The starting design is a nanobody that sits against a phage tail assembly protein from Zavarzinia mainly through its CDR3 loop. All structures and binding effects described here are computed, not measured.

Target sequence: MEISFSEKPRFKAPVKVMRPNDSGGFTTEKFTAHFYVIDHEEQKALRDGAVDPDKEVLRAALCGWDGITEAETKQELGYTDARRDALLNVPYIAIGLAQAYFPSLSNGTTRRKN

Starting nanobody: QVQLVETGGGLVQAGGSLRLSCVASGGTDSIFDMGWFRQAPGKERDFVAGIDIGDGETYYQDSVKGRFTISRDNAKNTVYLQMNSLKPEDTAVYYCKASLFYVDRGIGVYDVWGRGTLVTVSS

Folding the sequences together gives this model.
């Protein structure tokens, strides 16, 4: 059953991106992601039969961002579904998004060891 | 450092066909879009065709729709431009472009350009 009020609840979360560098360490950067709240029933449906269930949930949830820019124009990178999918295909960005979206059920407690 | 190398340019008669290739090398895993631009003598560089690496959606300048087809191989490191029904006005240096995410002093996108390949369409 879908909620018919035209929009799911949304929230913003800080995302920490840790890109491996040539020195054996990480370059760490941050942006803000905009997410839909995906209820348990929808998450279950998205995960069912998926090759990468967490990615499918993130793909459905991610709906915007702040703090990602185009170098040439210095403008904020606008949201598109294609750009969402591209972000999720970069492993260290996808890990950061997952860590921002899948918090534990209690305050800051990491329930899933991911 | 992503590098792009174009091949497939040359001389062709009007109505003919050419296939351009662009091979990306280096840290290609953050490429999210690739495409072709062209620059005729004395003119600015113009968009021709592009492909979104994520979902494979293609998009074209109106003047080439139905004649040109952009595609990529399964490895996502090579993009092709099939050019059919060529006209003298298609004569230009064709450049490959890739757009990438960067994570360094912020998060953003930037473009990398190839050196170009010359296409000459004779009447």
């Amino acid at each position: 059953m879908e909620i018919s009020f035209s929009e799911k609840p949304r929230f913003k979360a800080p995302v920490k991106v840790m890109r491996p560098n040539d020195s054996g360490g990480f370059t760490t950067e941050k942006f803000t992601a905009h997410f839909y709240v995906i209820d348990h029933e929808e998450q279950k449906a998205l995960r069912d039969g998926a090759v990468d269930p967490d990615k499918e949930v993130l793909r459905a949830a991610l709906c915007g961002w702040d703090g990602i820019t185009e170098a040439e124009t210095k403008q904020e990178l606008g949201y598109t579904d294609a750009r969402r999918d591209a972000l999720l295909n970069v492993p260290y960005i996808a890990i950061g998004l997952a860590q921002a979206y899948f918090p534990s059920l209690s305050n800051g407690t990491t329930r899933r060891k991911n | 450092q992503v590098q792009l190398v174009e091949t497939g340019g040359g001389l062709v008669q009007a109505g003919g066909s050419l296939r351009l290739s662009c091979v990306a090398s280096g840290g290609t895993d953050s490429i999210f879009d690739m495409g072709w631009f062209r620059q005729a003598p004395g003119k600015e560089r113009d968009f021709v065709a592009g492909i979104d690496i994520g979902d494979g959606e293609t998009y074209y300048q109106d003047s080439v729709k139905g004649r040109f087809t952009i595609s990529r191989d399964n490895a996502k490191n090579t993009v092709y431009l099939q050019m059919n029904s060529l006209k003298p006005e298609d004569t230009a240096v064709y450049y490959c472009k890739a757009s990438l995410f960067y994570v360094d002093r912020g998060i953003g996108v930037y473009d990398v350009w190839g050196r170009g390949t010359l296409v000459t369409v004779s009447s």

Numbering runs sequentially along each chain, not by an antibody scheme. In CDR3, F101 rests on a hydrophobic patch of target A86, L87, V90 and I93. Binder V103 and I107 lie against target strands, and the loop's backbone hydrogen-bonds to target R19, E29, T69 and A71. From CDR1, F32 meets target A86. Binder D55, D104 and D111 each sit near an acidic target residue.

In the model, does Y110L tighten or loosen the complex? It tightens it, and the edit is kept. The CDR3 tyrosine only grazes target A71, whereas leucine packs against it. A compact aliphatic group may fit this alanine better, although binder I107 and V109 give up some contacts.

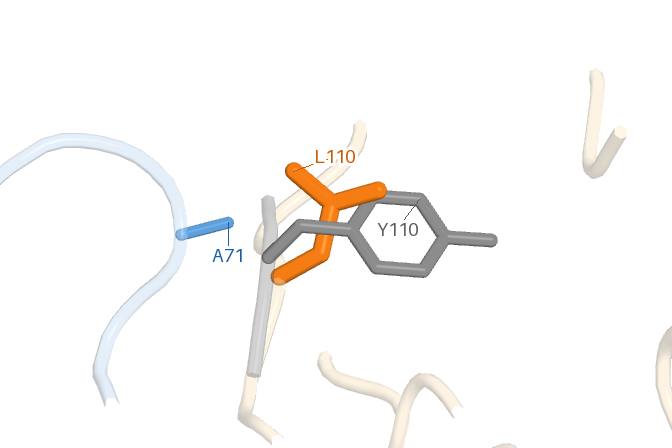
Y110L beside target A71, with the old side chain grey, the new one orange and the target blue. In every panel, a dashed line is a polar contact in that particular model; the text goes by what most predictions agree on, which may be fewer bonds.

Would you expect F101V, R105K, G106N and V109I to help the binder engage the target? No, they should greatly hinder it, and no reliable pose emerges. Among these CDR3 positions, 105, 106 and 109 supply backbone hydrogen bonds, while 101 covers the hydrophobic patch. Valine may cover too little of it, but no edit is isolated.

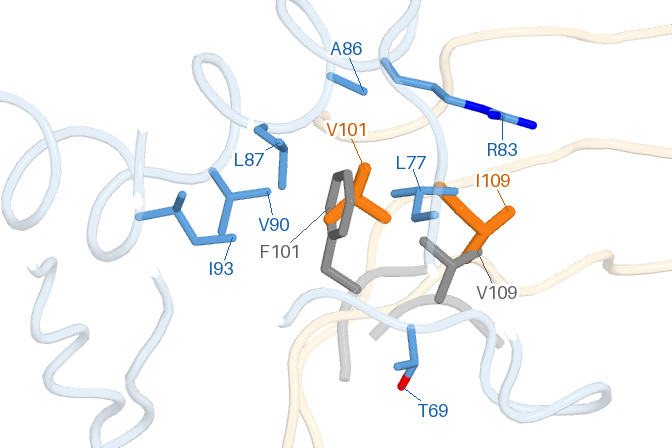
F101V and V109I, with target T69, L77, A86, L87, V90 and I93.

Do D33Y, D55N, R105K and G108Y favour binding or disfavour it? They are predicted to favour it, and all are carried forward. In CDR3, Y108 packs against target A71, where glycine only brushed I68 and T69, and K105 keeps the backbone bond to target E29. In CDR2, N55 removes a negative charge near target D85, while position 33 in CDR1 still makes no steady contact. Binder D104 and I107 also gain packing, so the benefit may be shared.

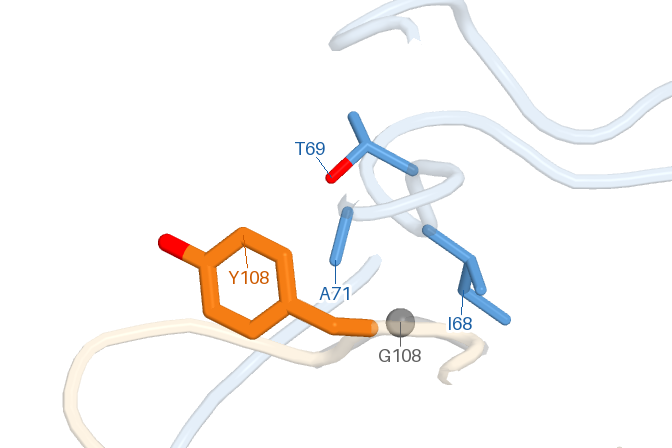
G108Y, with target I68, T69 and A71.

What verdict describes the predicted binding consequence of F32T, N55V, I107Y and Y108D? Decline, and a steep one, with no dependable pose. The edits remove the rings lying on target A86 and A71 and the polar group near D85. They also replace binder I107, which nestles among target V17, E29, F31 and I68, where tyrosine may fit poorly.

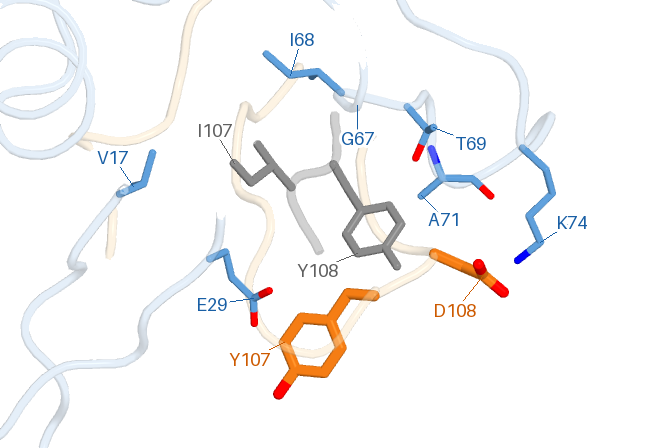
I107Y and Y108D, with target V17, E29, I68, T69 and A71.

Do D29E, F32L, G54Y and L110I tighten or loosen the modelled complex? They loosen it greatly, leaving the binder's placement uncertain. Beforehand, D29 in CDR1 and G54 in CDR2 only skim the target around N89, while binder F32 and L110 rest on target A86 and A71. Reshaping that packing could be costly, but the contacts identify no single cause.

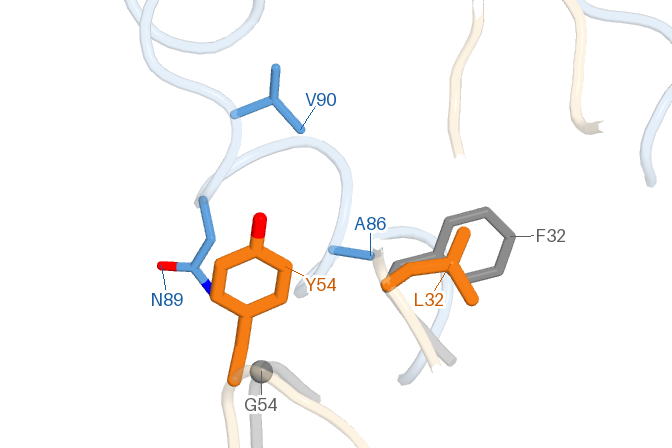
G54Y and F32L, with target A86, N89 and V90.

Should G54S, F101R, D104K and Y108H help engagement? No, they are predicted to hinder it severely, and the model finds no convincing pose. Lysine at binder position 104 looks suited to nearby target E29, but arginine at 101 brings a charge to the hydrophobic patch. That mismatch may outweigh any benefit.

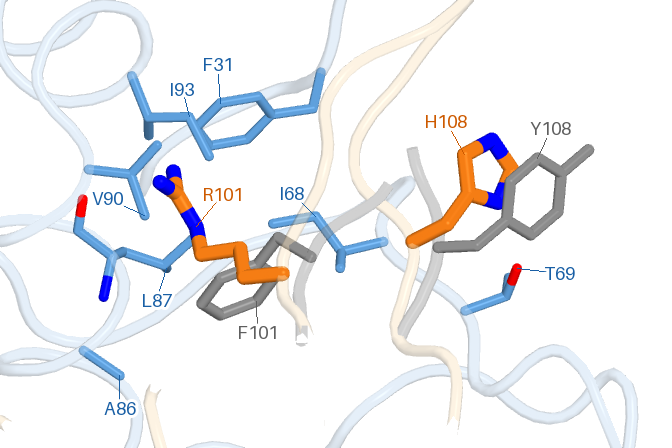
F101R and Y108H, with target I68, T69, A86, L87, V90 and I93.

Is binding favoured or disfavoured by G54Q, K105L, G106K and V109R? It is strongly disfavoured in the prediction, which yields no trustworthy pose. Binder V109 ordinarily leans on target L77 while pairing its backbone with T69 and A71, and binder K105 and G106 bond to target E29. Long, charged side chains at 106 and 109 may unsettle this arrangement.

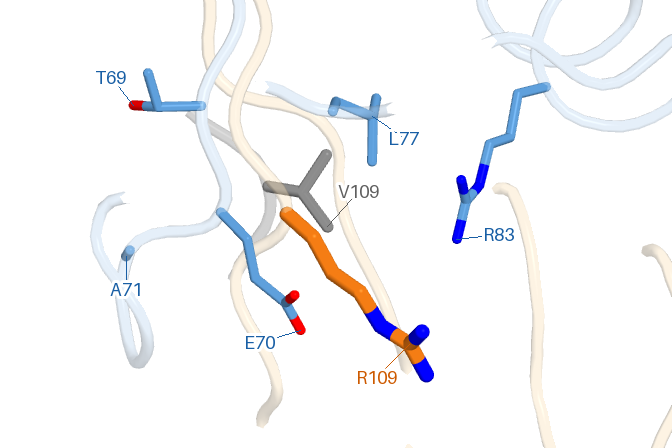
V109R, with target T69, E70, A71, L77 and R83.

What does F101L alone bring for predicted binding? Decline, a large one, with no reliable pose. Leucine is still hydrophobic, but smaller than the ring that spans target A86, L87, V90 and I93. With the rest of the interface as it stands, the binder appears to depend on that coverage.

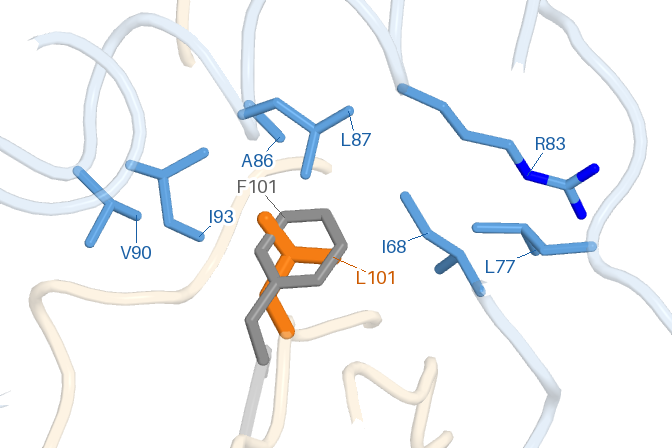
F101L, with target A86, L87, V90 and I93.

In the model, do F32Y, D104E, G106P and Y108F tighten or loosen the complex? They loosen it sharply, and no clear pose remains. The edits beside target A86, T27 and A71 are conservative. Proline at binder position 106, however, restricts the backbone and lacks an amide hydrogen where glycine bonds to target E29, making it a plausible but unproven cause.

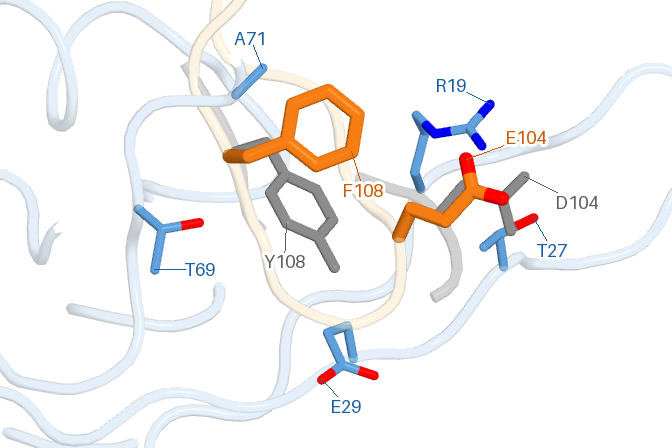
Y108F and D104E, with target R19, T27, E29, T69 and A71.

Would you expect D29H, S30L, D52Y and G106N to help engagement? No, they should hinder it. In CDR2, Y52 turns a glancing contact into packing on target A82 and R83. In CDR1, however, H29 has no steady partner and L30 loses serine's contact with target V90. Binder N106 also lacks the backbone bond to target E29. Together, the losses seem to exceed the gains.

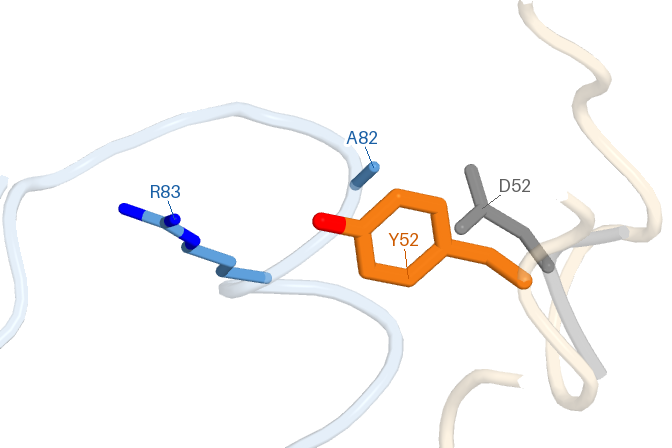
D52Y, with target A82 and R83.

Do G54D, E57D, K105R and Y108G favour binding or disfavour it? They are predicted to disfavour it heavily, with no settled pose. Binder positions 105 and 108 revert to their starting residues, removing the ring on target A71. In CDR2, E57 has no steady contact to lose, while D54 adds negative charge near a target helix that already carries D81 and D85. Lost packing and repulsion may both contribute.

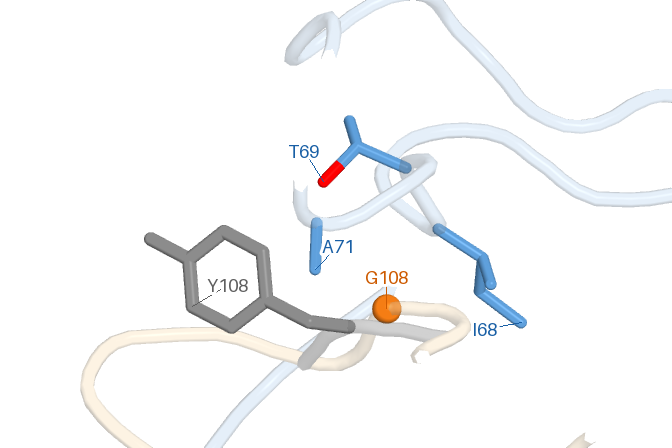
Y108G, with target I68, T69 and A71.

Which word sums up the predicted binding effect of D52E, G54W, F101L and Y108R? Improvement, a large one, and this becomes the best design so far. Where glycine hardly reached target N89, W54 packs against A86, N89 and V90. Binder E52 lies on target A82 and D85 despite the like charge, binder F32 and Y33 gain contact with target A82, and R108 keeps the binder's contact with target A71.

Binder L101 retains only A86 of the target patch, and V103 loses some packing. Since F101L was damaging alone, the accompanying edits evidently compensate, perhaps because tryptophan takes over part of that surface.

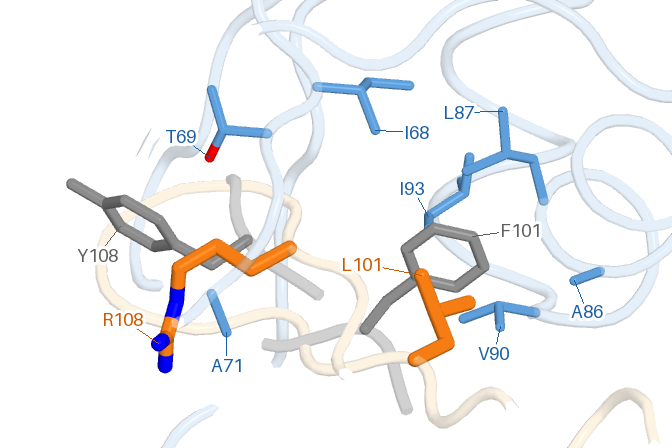
F101L and Y108R, with target T69, A71, A86, L87, V90 and I93.

Do L101W, G106T, R108D and L110F tighten or loosen the computed complex? They loosen it greatly, and the binder adopts a different pose. Its W101 meets target M18, Y92 and I95 instead of A86. Position 106 loses its bond to target E29, and 108 and 110 leave target A71, suggesting that the altered CDR3 no longer fits its original site.

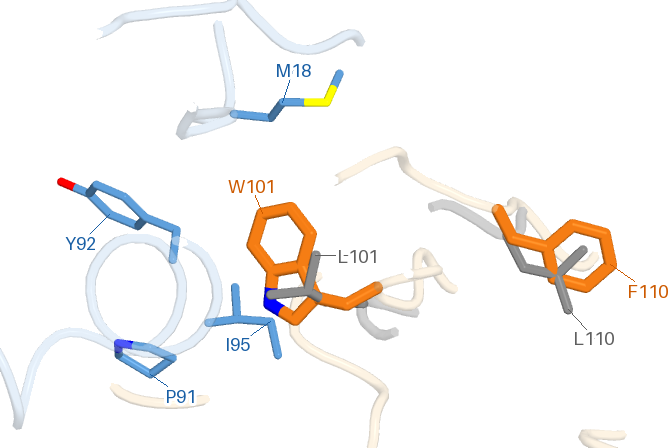
L101W and L110F, with target M18, P91, Y92 and I95.

Are E52D, W54D, K105R and L110R likely to help engagement? No, they are expected to hinder it badly, and no credible pose is found. Aspartate replaces tryptophan's broad surface with a small negative group near target D85, while arginine replaces the leucine lying on target A71 and E72. Losing this nonpolar packing is a reasonable explanation.

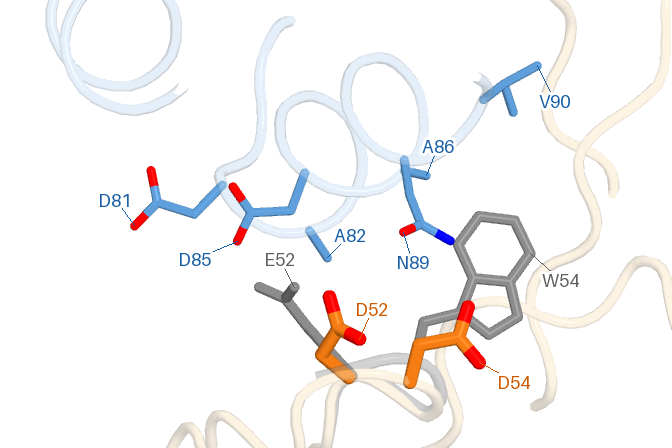
W54D and E52D, with target A82, D85, A86, N89 and V90.

Do Y33D, E52S, R108N and L110T favour or disfavour binding? They strongly disfavour it in the model. Binder N108 gains a hydrogen bond to target T69, and D33 still touches target A82. But S52 loses the target helix, T110 only skims target A71 and E72, and W54 slips off target A86 and V90. The smaller side chains seem to support the interface less well.

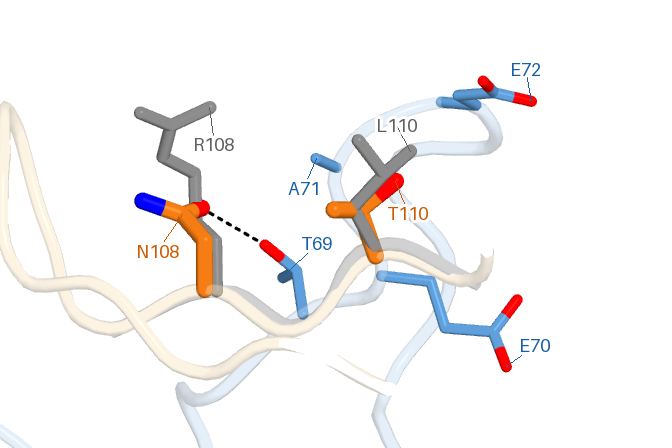
L110T and R108N, with target T69, E70, A71 and E72.

What is the predicted binding consequence of F32Y? None, or nearly so, and F32 stays. Either CDR1 ring packs against target A82, R83 and A86, so the added hydroxyl appears tolerated without offering an advantage.

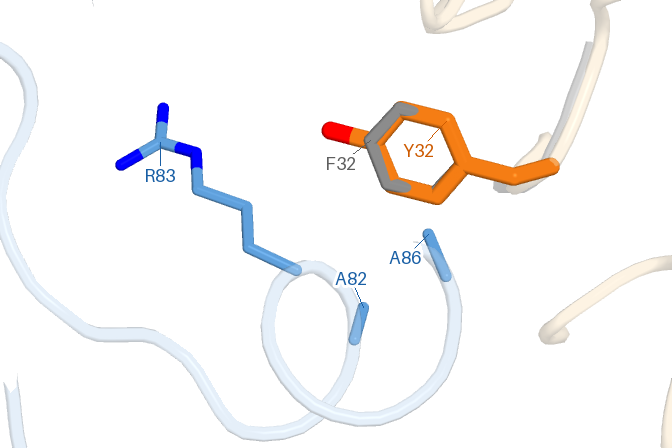
F32Y, with target A82, R83 and A86.

Is the modelled complex tightened or loosened by F32K, Y33F, E57D and Y59L? It is loosened a great deal. Binder K32 loses the ring's packing on the target helix, although F33 remains against it. In CDR2, the shorter D57 loses a salt bridge to target R59, and L59 gives up tyrosine's contact with target D81. Binder W54 and N55 also lose contacts, so the damage probably has several sources.

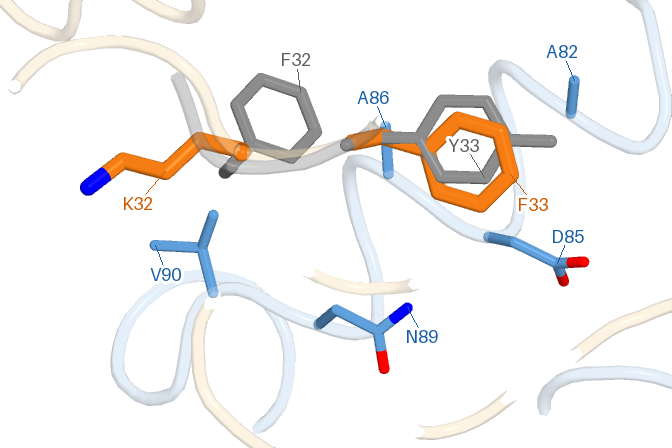
F32K and Y33F, with target A82, D85, A86, N89 and V90.

Would you expect Y33P, Y59L, L101S and V103I to help engagement? No, they should greatly hinder it. Binder P33 and S101 both touch target A86, and I103 meets target V17, R19 and I93. Yet the pose shifts: position 103 loses its backbone bond to target R19, and binder positions 32 and 59 lose their packing on the helix. The new contacts apparently cannot replace these.

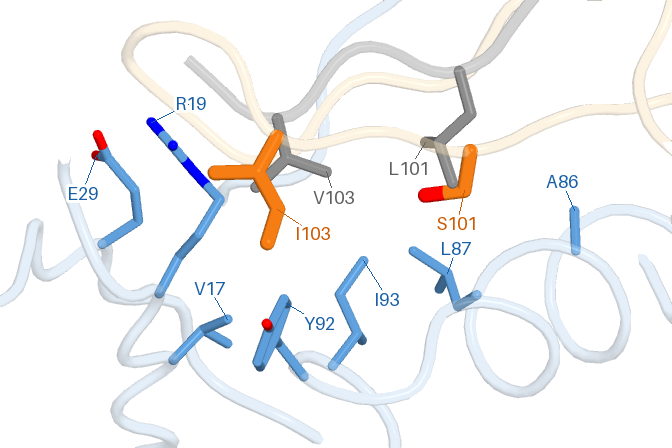
V103I and L101S, with target V17, R19, A86, L87, Y92 and I93.

The best design overall comes from the trial of D52E, G54W, F101L and Y108R, and also carries Y110L, D33Y, D55N and R105K. It is predicted to bind far better than the start, with a confidently modelled interface.

Final nanobody: QVQLVETGGGLVQAGGSLRLSCVASGGTDSIFYMGWFRQAPGKERDFVAGIEIWNGETYYQDSVKGRFTISRDNAKNTVYLQMNSLKPEDTAVYYCKASLLYVDKGIRVLDVWGRGTLVTVSS

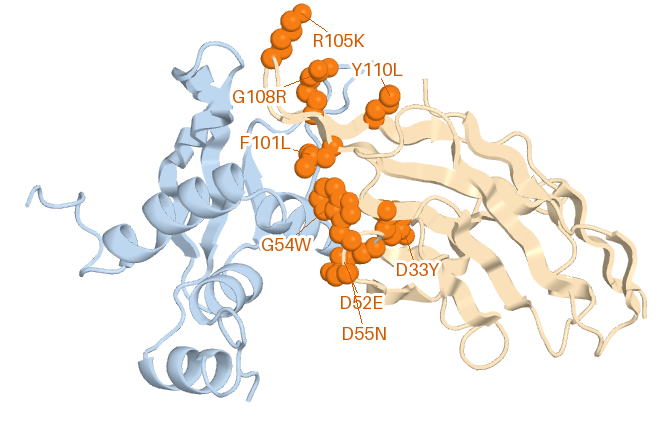
The whole final complex, with the target pale blue, the binder pale orange and side chains that differ from the start as orange spheres.

The predictions favour a binder that holds two parts of this target together. Along the target helix around A82 to N89, they favour aromatic side chains: phenylalanine or tyrosine at binder position 32, tryptophan at 54, and tyrosines at 33 and 59. Binder E52 adds packing, N55 hydrogen-bonds to target D85, and E57 reaches target R59. Most of these were tested in groups, so their individual worth is inferred.

In CDR3, the predictions favour preserving backbone bonds to target R19, E29, T69 and A71, with glycine at binder position 106 and aliphatic residues at 103, 107, 109 and 110. Position 108 can reach target A71 with tyrosine or arginine. Position 101 suits phenylalanine, with leucine succeeding only alongside broader contact on the helix. The changes to avoid, judging from the combinations that fare poorly, are aspartate at 54, a nonaromatic residue at 32, a small or charged one at 101, and any replacement of G106.